Q: What is the target, and where is the site?

A: It is the BPL/LPL catalytic domain of octanoyltransferase from Corynebacterium aurimucosum. The site spans an N-terminal strand and a helical stretch near the C-terminus. All structures and binding effects here are computed, not measured.

Q: Here is the target: GTQGDVILVVEHPNVYTAGKRTQPEDMPDNGLPVIDVDRGGRITWHGEGQLVVYPIIKLAEPVDVVDYVRRLEEAIIQAVRELGVSTAGRIDGRSGVWVPSTTQAADPAAPKRDRKLGALGIRVTRGVTMHGLALNCTNTLEYYEHIVACGIDDADVSTLSLELGREVTMEEAEAPLLDALLKALSGEL

And the starting binder, a nanobody: QLQLVESGGGLVQAGGSMRLSCAASGTIANARVGWHRQAPGKQRELVARIHGESPNYDDSVKGRFTISRDNTKNTVYLQMNSLKVEDTAVYYCAAIFTYREGRVKIYDIYWGQGTQVTVSS

Computed backbone of the complex, before any changes:
Amino acid sequence: GTQGDVILVVEHPNVYTAGKRTQPEDMPDNGLPVIDVDRGGRITWHGEGQLVVYPIIKLAEPVDVVDYVRRLEEAIIQAVRELGVSTAGRIDGRSGVWVPSTTQAADPAAPKRDRKLGALGIRVTRGVTMHGLALNCTNTLEYYEHIVACGIDDADVSTLSLELGREVTMEEAEAPLLDALLKALSGEL
Amino acid sequence: QLQLVESGGGLVQAGGSMRLSCAASGTIANARVGWHRQAPGKQRELVARIHGESPNYDDSVKGRFTISRDNTKNTVYLQMNSLKVEDTAVYYCAAIFTYREGRVKIYDIYWGQGTQVTVSS
């Protein structure tokens, strides 16, 4: 931890953001604007009802970006399990926090395949983290249909609300997520 | 910029008591303030926090530790009673200020440098 460590919690209006590895075939086909950003990864979507968190943290030396990402994933997993999605976890070879296909969501409208609840995309410059994570709460999944998110076209996205069969708002998810983040990031602070 | 200085740590026998202080260089009345600890080989963990006059405690310390604040002195305290060997750790104070700019909620985080607590059997 250093002076000026900050965690930003944001609800974006409807927007696509293109990370540094975005390919032309990833781009949306619906004519909506895309904002280029300097994070890693490819294209994604943000919008109302999606909880977005940007930890702006000076990492302890030696800087270990892989460990940082793992800590963010652990924080999301802890928070979503606390909210009731007990099988949420990692999938080998894929970033983010997922619900496995062996779990049946409470809302039958949810996808049945492996489905991402939380996405991560970060950049570290001079030891300071930028960007962060997004956790699907009450947001529509409609705009994901127009892009190939993270270059993975054989997997789906879901929301806490779909998984639990009830409205799970950003406000409900924020407190357990912030608490989990503070615990997971304490060693770096 | 705000600075936090922990004090009151040291060596204490199991079953004993100790009071930690976290003195701030400016007002912390509107901050969420917490005590965290890091035992050897373990990750830092939240022990107790206070927001306004509402304390919250980790289960491992409930009934033994009390967090309190004196806003006129910009100081937060951790009273530790019935200390156990497993309470041995470096204890850190953290202050979190929350405010909003438009659609962005901001958590500004300030940490102290820690004070060692060693509980001997």
């Amino acid at each position: 931890g250093t002076q000026g460590d900050v965690i930003l919690v944001v609800e974006h209006p409807n927007v696509y953001t293109a990370g540094k590895r975005t390919q032309p075939e990833d781009m949306p086909d619906n004519g909506l604007p895309v904002i280029d950003v300097d994070r890693g990864g490819r294209i994604t979507w943000h919008g109302e009802g999606q909880l977005v968190v940007y930890p702006i943290i000076k990492l302890a030396e030696p800087v270990d970006v892989v460990d940082y990402v793992r800590r963010l994933e652990e924080a999301i997993i802890q928070a979503v399990r606390e909210l009731g999605v007990s099988t949420a976890g990692r999938i080998d070879g894929r970033s983010g926090v997922w619900v496995p296909s062996t779990t049946q969501a409470a809302d039958p409208a949810a996808p049945k395949r492996d489905r991402k609840l939380g996405a991560l995309g970060i950049r570290v410059t001079r030891g300071v983290t930028m960007h962060g994570l997004a956790l699907n709460c009450t947001n529509t999944l409609e705009y994901y249909e127009h892009i190939v998110a993270c270059g993975i076209d054989d997997a789906d996205v879901s929301t806490l609300s779909l998984e639990l069969g009830r409205e799970v708002t950003m406000e409900e998810a924020e407190a357990p997520l912030l608490d989990a983040l503070l615990k997971a990031l304490s060693g770096e602070l | 910029q705000l600075q936090l200085v922990e004090s009151g740590g040291g060596l204490v026998q199991a079953g004993g008591s100790m009071r930690l202080s976290c003195a701030a260089s400016g007002t912390i009345a509107n901050a969420r303030v917490g005590w965290h600890r890091q035992a050897p080989g373990k990750q830092r963990e939240l022990v107790a926090r206070i927001h306004g006059e509402s304390p919250n405690y980790d289960d491992s310390v409930k009934g033994r530790f009390t967090i309190s604040r004196d806003n006129t002195k910009n100081t937060v305290y951790l009273q530790m009673n019935s200390l156990k060997v497993e309470d041995t750790a470096v204890y850190y104070c953290a202050a979190i200020f929350t405010y909003r700019e438009g659609r962005v909620k901001i958590y500004d985080i300030y940490w102290g440098q820690g004070t060692q607590v060693t509980v001997s059997s």

Numbering each chain sequentially, how do they meet?

A: The binder's CDR3 pairs with the strand: Lys105, Tyr107 and Ile109 form backbone hydrogen bonds with target Val9, Ile7 and Asp5, respectively.

Q: The first trial gives the binder Arg32→Met, Lys105→Tyr and Tyr110→Gln. What happens?

A: Lys105 forms a salt bridge with target Glu174, while Arg32 in CDR1 and Tyr110 in CDR3 graze target Leu178 and Gln3. Predicted affinity falls, so the starting design remains the baseline. Tyr105 keeps the backbone bond but loses the bridge, and Met32 and Gln110 make only faint contact. No single substitution can be blamed.

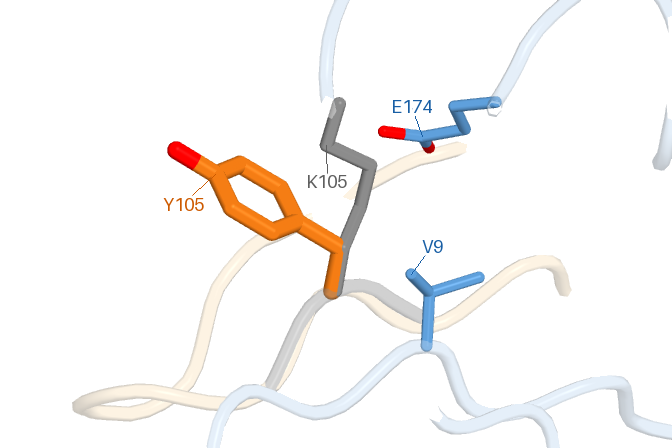
Lys105→Tyr beside target Val9 and Glu174, with the old side chain gray, the new orange and the target blue. Only one of the repeated predictions is pictured each time, with dashes for its possible hydrogen bonds; the discussion ignores those that don't recur across predictions.

Q: What about Arg49→Asn with Val104→Ile?

A: Arg49 in CDR2 forms a salt bridge with target Asp179, and Val104 in CDR3 rests against target Leu8 and Val10. The pair is predicted to be tolerated, but a tie leaves the baseline in place. Ile104 keeps both hydrophobic contacts, while Asn49 loses the bridge, which seems dispensable.

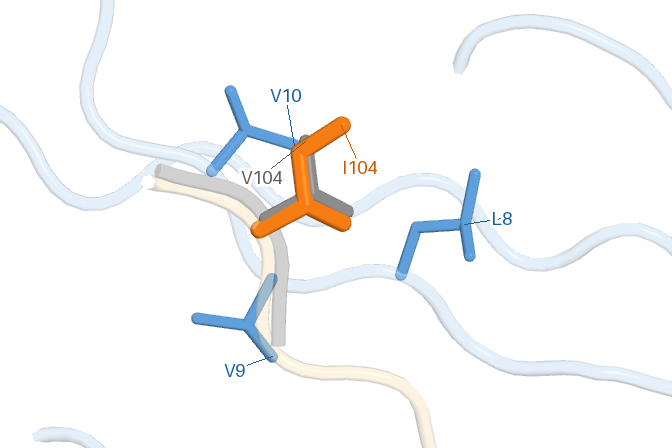
Val104→Ile beside target Leu8, Val9 and Val10.

Q: And Glu53→Thr?

A: Glu53 in CDR2 has no lasting target contact. Predicted affinity holds steady, probably because threonine makes none either.

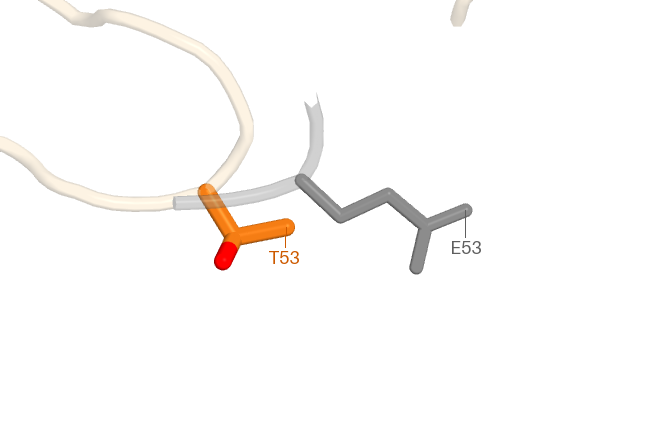
Glu53→Thr, with no target residue nearby.

Q: What do Ala29→Ser and Val104→Thr do?

A: Ala29 in CDR1 is off the interface, and Val104 touches target Leu8 and Val10. The calculation shows little preference. Ser29 stays out of contact, and Thr104 keeps both partners, plausibly because it is shaped like valine.

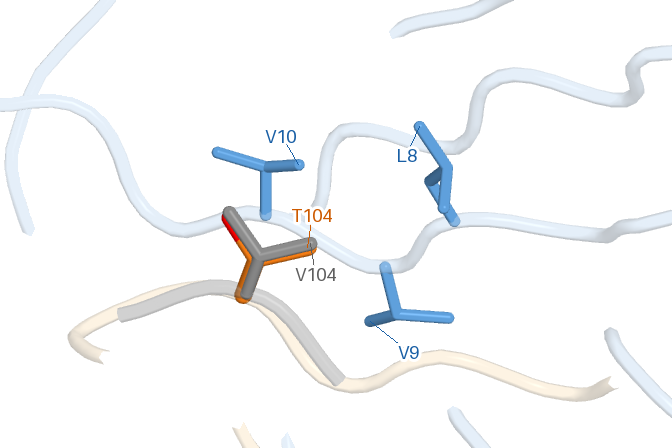
Val104→Thr beside target Leu8, Val9 and Val10.

Q: How about Arg103→Met with Ile109→Tyr, both in CDR3?

A: Arg103 makes a salt bridge and hydrogen bond with target Glu11, and Ile109 lies against target Asp5 and Ile7. By the model, binding is about as likely. Met103 meets target Pro13, while Tyr109 keeps its backbone bond and touches target Ile7, Leu182 and Leu189. New hydrophobic contact may offset the lost bridge.

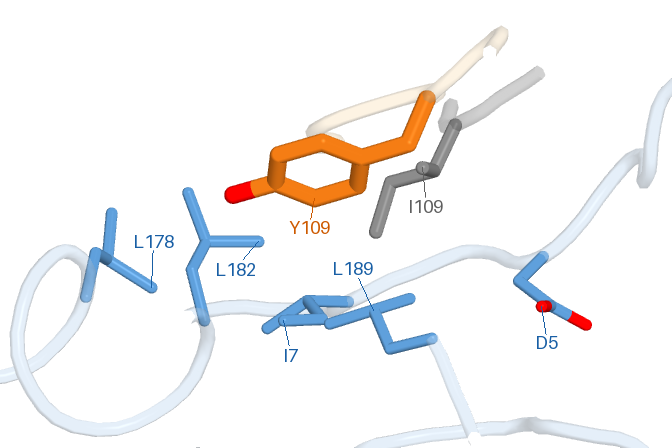
Ile109→Tyr among target Asp5, Ile7, Leu178, Leu182 and Leu189.

Q: And Val104→Ile, Ile106→Val and Ile109→Val together?

A: The original residues line the target strand, with Ile106 against target Leu8. There is no clear predicted gain or loss. Positions 104 and 106 keep their partners, and the Val109 side chain meets target Leu182 instead. These hydrophobic spots seem to accept small size changes.

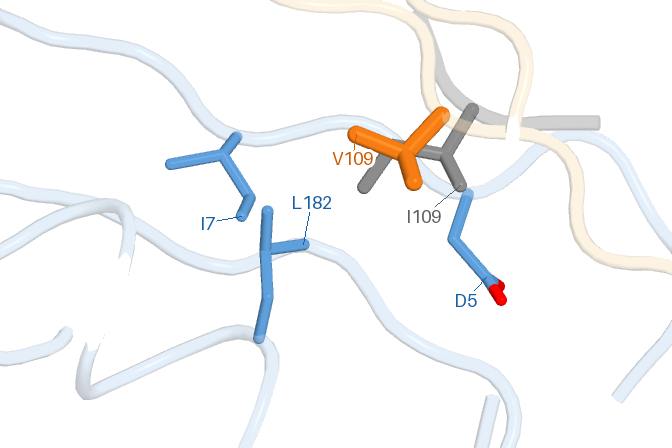
Ile109→Val beside target Asp5, Ile7 and Leu182.

Q: What does Arg103→Asn do alone?

A: It replaces the partner of target Glu11, and predicted affinity hardly moves. Asn103 only brushes target Val9, Val10 and Glu11, suggesting that the salt bridge adds little.

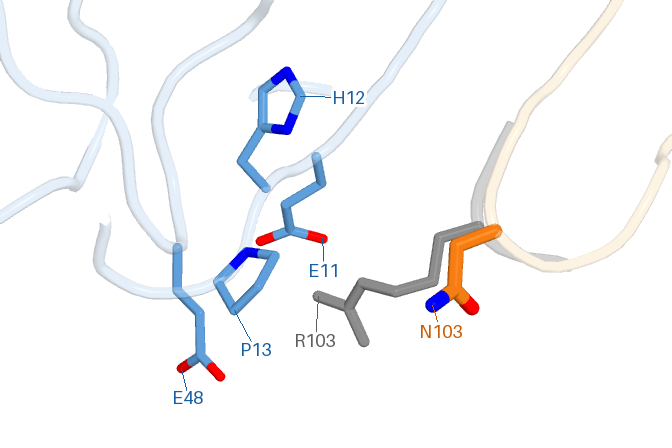
Arg103→Asn near target Glu11, His12, Pro13 and Glu48.

Q: Next, Arg100→Trp with Ile106→Val?

A: Arg100 in CDR3 has no stable target partner, and Ile106 touches target Leu8. The pair is predicted to be neutral. Trp100 finds no partner, while Val106 touches target Val6 and Leu8, apparently doing isoleucine's job.

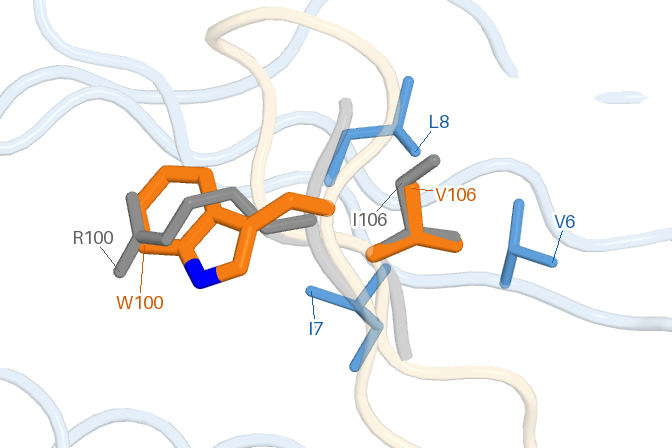
Ile106→Val and Arg100→Trp, with target Val6, Ile7 and Leu8.

Q: And Val104→Thr with Ile109→Val?

A: Val104 covers target Leu8 and Val10, and Ile109 target Asp5 and Ile7. Predicted affinity stays level. Thr104 retains its contacts, and Val109 again turns to target Leu182. Its backbone bond survives, which may matter more than the exact side chain.

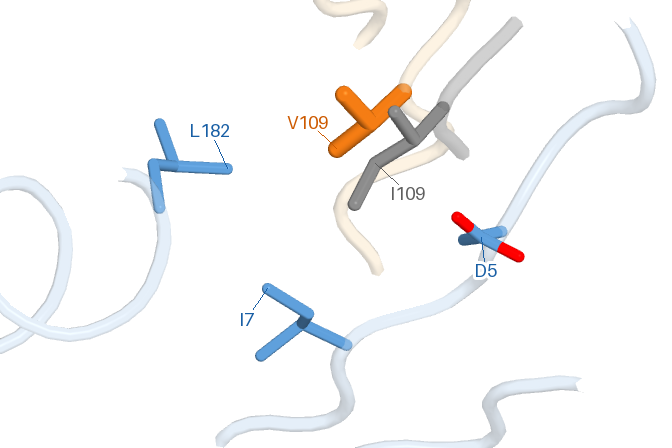
Ile109→Val near target Asp5, Ile7 and Leu182.

Q: What of Arg49→Lys, Val104→Tyr and Lys105→Ser?

A: Arg49 and Lys105 bridge to target Asp179 and Glu174, and Val104 touches target Leu8 and Val10. The set is neither favored nor disfavored by the calculation. Lys49 keeps its bridge, Tyr104 touches only target Val10, and Ser105 retains just the backbone bond. Binder Arg100 now pairs with target Glu174, perhaps compensating.

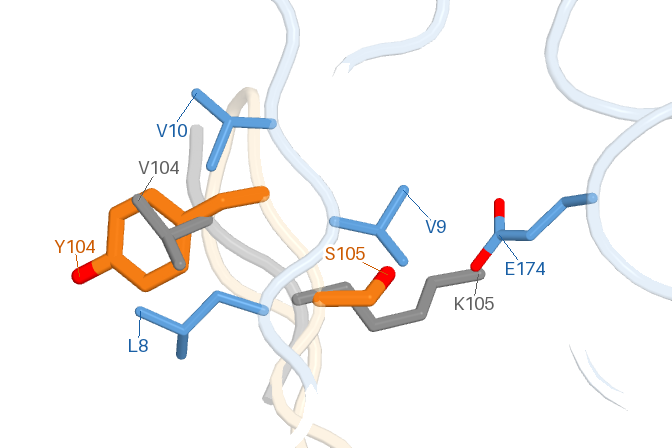
Lys105→Ser and Val104→Tyr beside target Leu8, Val9, Val10 and Glu174.

Q: How does Asn56→Glu fare?

A: Asn56 in CDR2 makes no lasting target contact. There is a slight predicted gain, and Glu56 joins the baseline. It makes no lasting contact either, so contacts don't explain this.

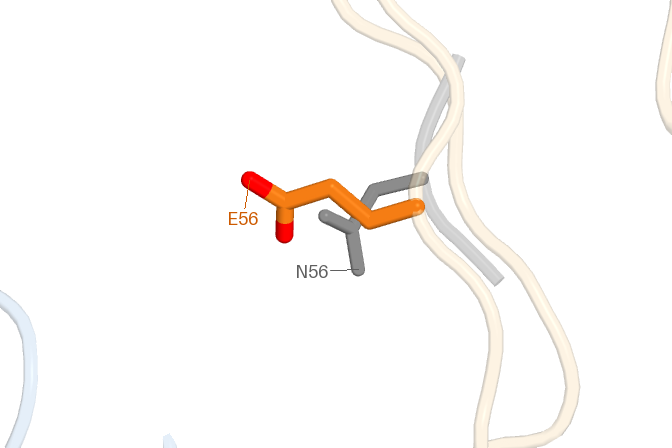
Asn56→Glu, with no target residue nearby.

Q: And Arg32→Glu with Ser54→Thr?

A: Arg32 grazes target Leu178, and Ser54 in CDR2 is off the interface. Predicted affinity rises, and both substitutions enter the baseline. Neither new residue holds a target contact, though binder framework residue Gln43 now meets target Lys183. Removing a positive charge beside target leucines might help, but the two effects cannot be separated.

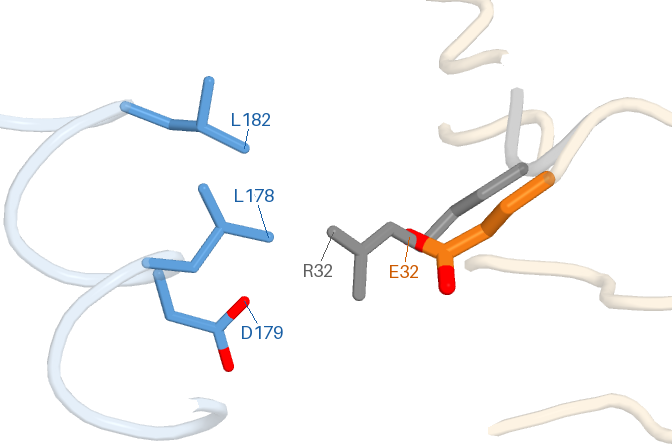
Arg32→Glu near target Leu178, Asp179 and Leu182.

Q: What do Arg100→Trp and Ile106→Val do on this baseline?

A: Arg100 is still unengaged, and Ile106 rests on target Leu8. The model finds binding about equally likely, so neither is kept. Trp100 stays free and Val106 preserves the contact, probably leaving the fit much the same.

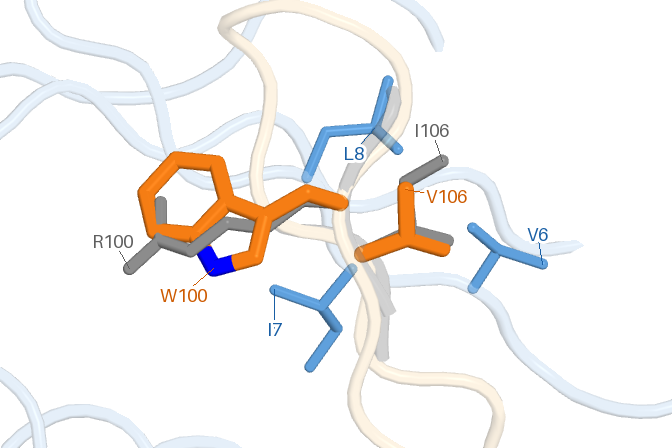
Ile106→Val and Arg100→Trp, with target Val6, Ile7 and Leu8.

Q: And Asp108→Phe?

A: Asp108 in CDR3 skims target Asp5 and Val6. The substitution is predicted to be tolerated, without displacing the baseline. Phe108 settles against target Val6, but that extra hydrophobic contact appears to add little.

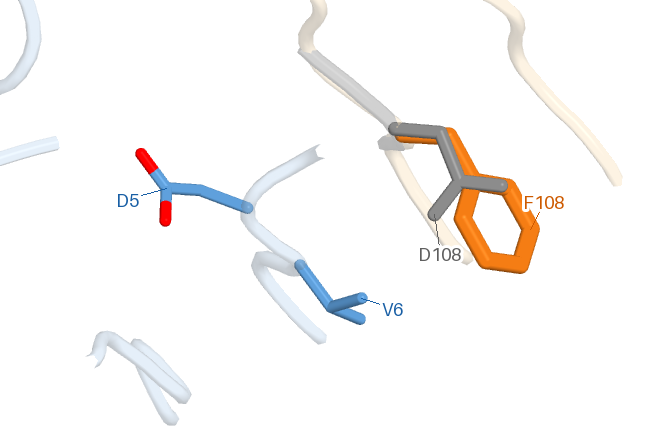
Asp108→Phe beside target Asp5 and Val6.

Q: What about Lys105→Ile?

A: Lys105 bonds to the backbone of target Val9 and bridges to target Glu174. Predicted affinity is essentially unchanged. Ile105 keeps only the backbone bond, so losing this bridge is unlikely to explain the first trial by itself.

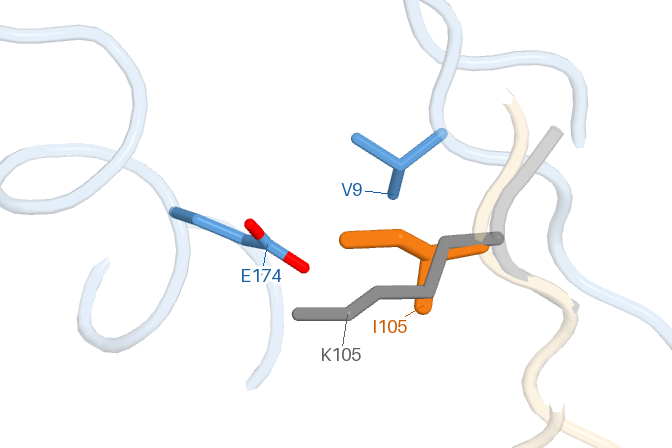
Lys105→Ile beside target Val9 and Glu174.

Q: And Ile106→Asp?

A: Ile106 lies against target Leu8. The predicted loss is large, and the baseline stands. Asp106 still touches that leucine, but binder Val104 no longer does. The likely cost is stripping water from a charged group on a hydrophobic surface.

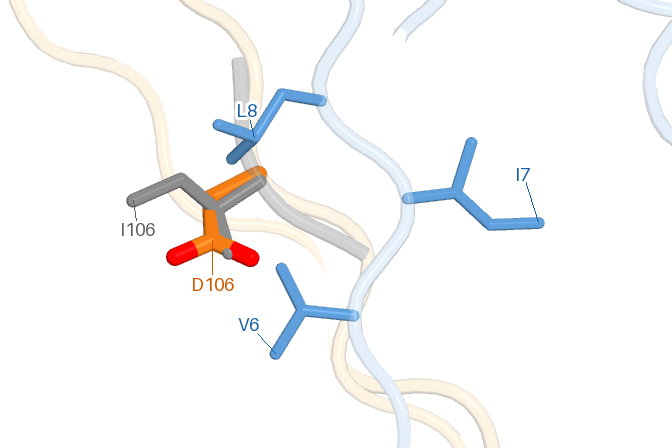
Ile106→Asp beside target Val6, Ile7 and Leu8.

Q: How about Arg100→Trp, Glu101→Ile and Ile106→Val?

A: Of these CDR3 residues, only Ile106 has a steady partner, target Leu8. The trio is slightly favored by the calculation and joins the baseline. Val106 keeps the contact, while Trp100 and Ile101 make none. The other two substitutions are neutral together on the same baseline, which points to Glu101→Ile, at least in their company. The contacts don't show why.

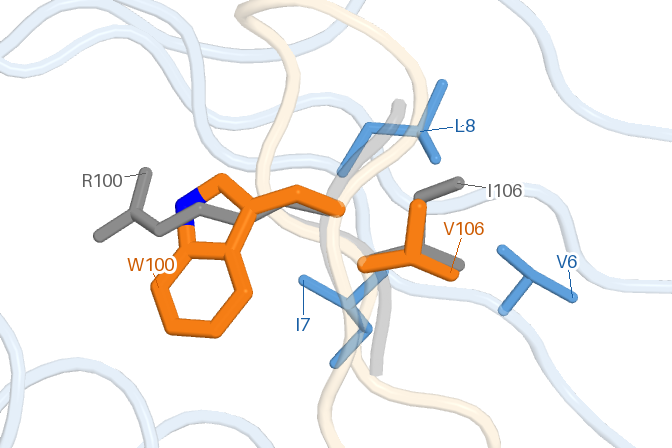
Ile106→Val and Arg100→Trp, with target Val6, Ile7 and Leu8.

Q: Which design is best overall?

A: The one carrying Arg32→Glu, Ser54→Thr, Asn56→Glu, Arg100→Trp, Glu101→Ile and Ile106→Val. By the model, it is far more likely to bind than the starting design, and its interface is confidently predicted.

Its sequence is: QLQLVESGGGLVQAGGSMRLSCAASGTIANAEVGWHRQAPGKQRELVARIHGETPEYDDSVKGRFTISRDNTKNTVYLQMNSLKVEDTAVYYCAAIFTYWIGRVKVYDIYWGQGTQVTVSS

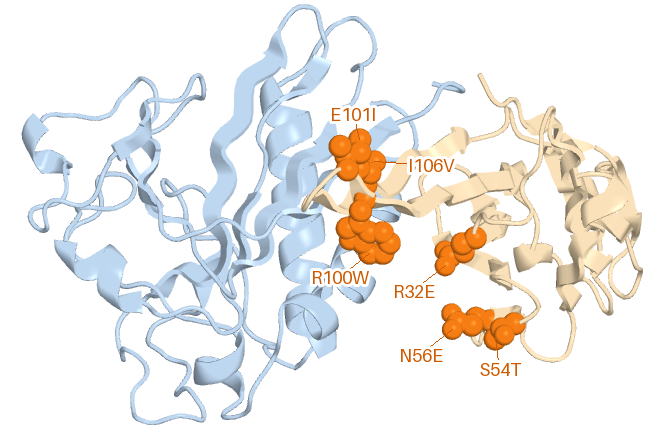
The final complex, with the target pale blue, the binder pale orange and the substituted side chains as orange spheres.

Q: So what does this target want from a binder?

A: The predictions favor a CDR3 that pairs with the target strand through the backbones of positions 105, 107 and 109. Tyr107, never varied, also touches target Val9 and Leu178 and hydrogen-bonds to target Glu174. They favor hydrophobic isoleucine or valine at binder position 106, against target Leu8, and aspartate there is the clearest thing to avoid. The combination of Met32, Tyr105 and Gln110 is also disfavored.

Binder position 104 accepts valine, isoleucine, threonine or tyrosine, and 109 accepts isoleucine, valine or tyrosine, all uncharged. The salt bridges from binder positions 49, 103 and 105 each appear dispensable. The predicted gains come with substitutions at or beyond the edge of the interface, with the strand pairing left intact.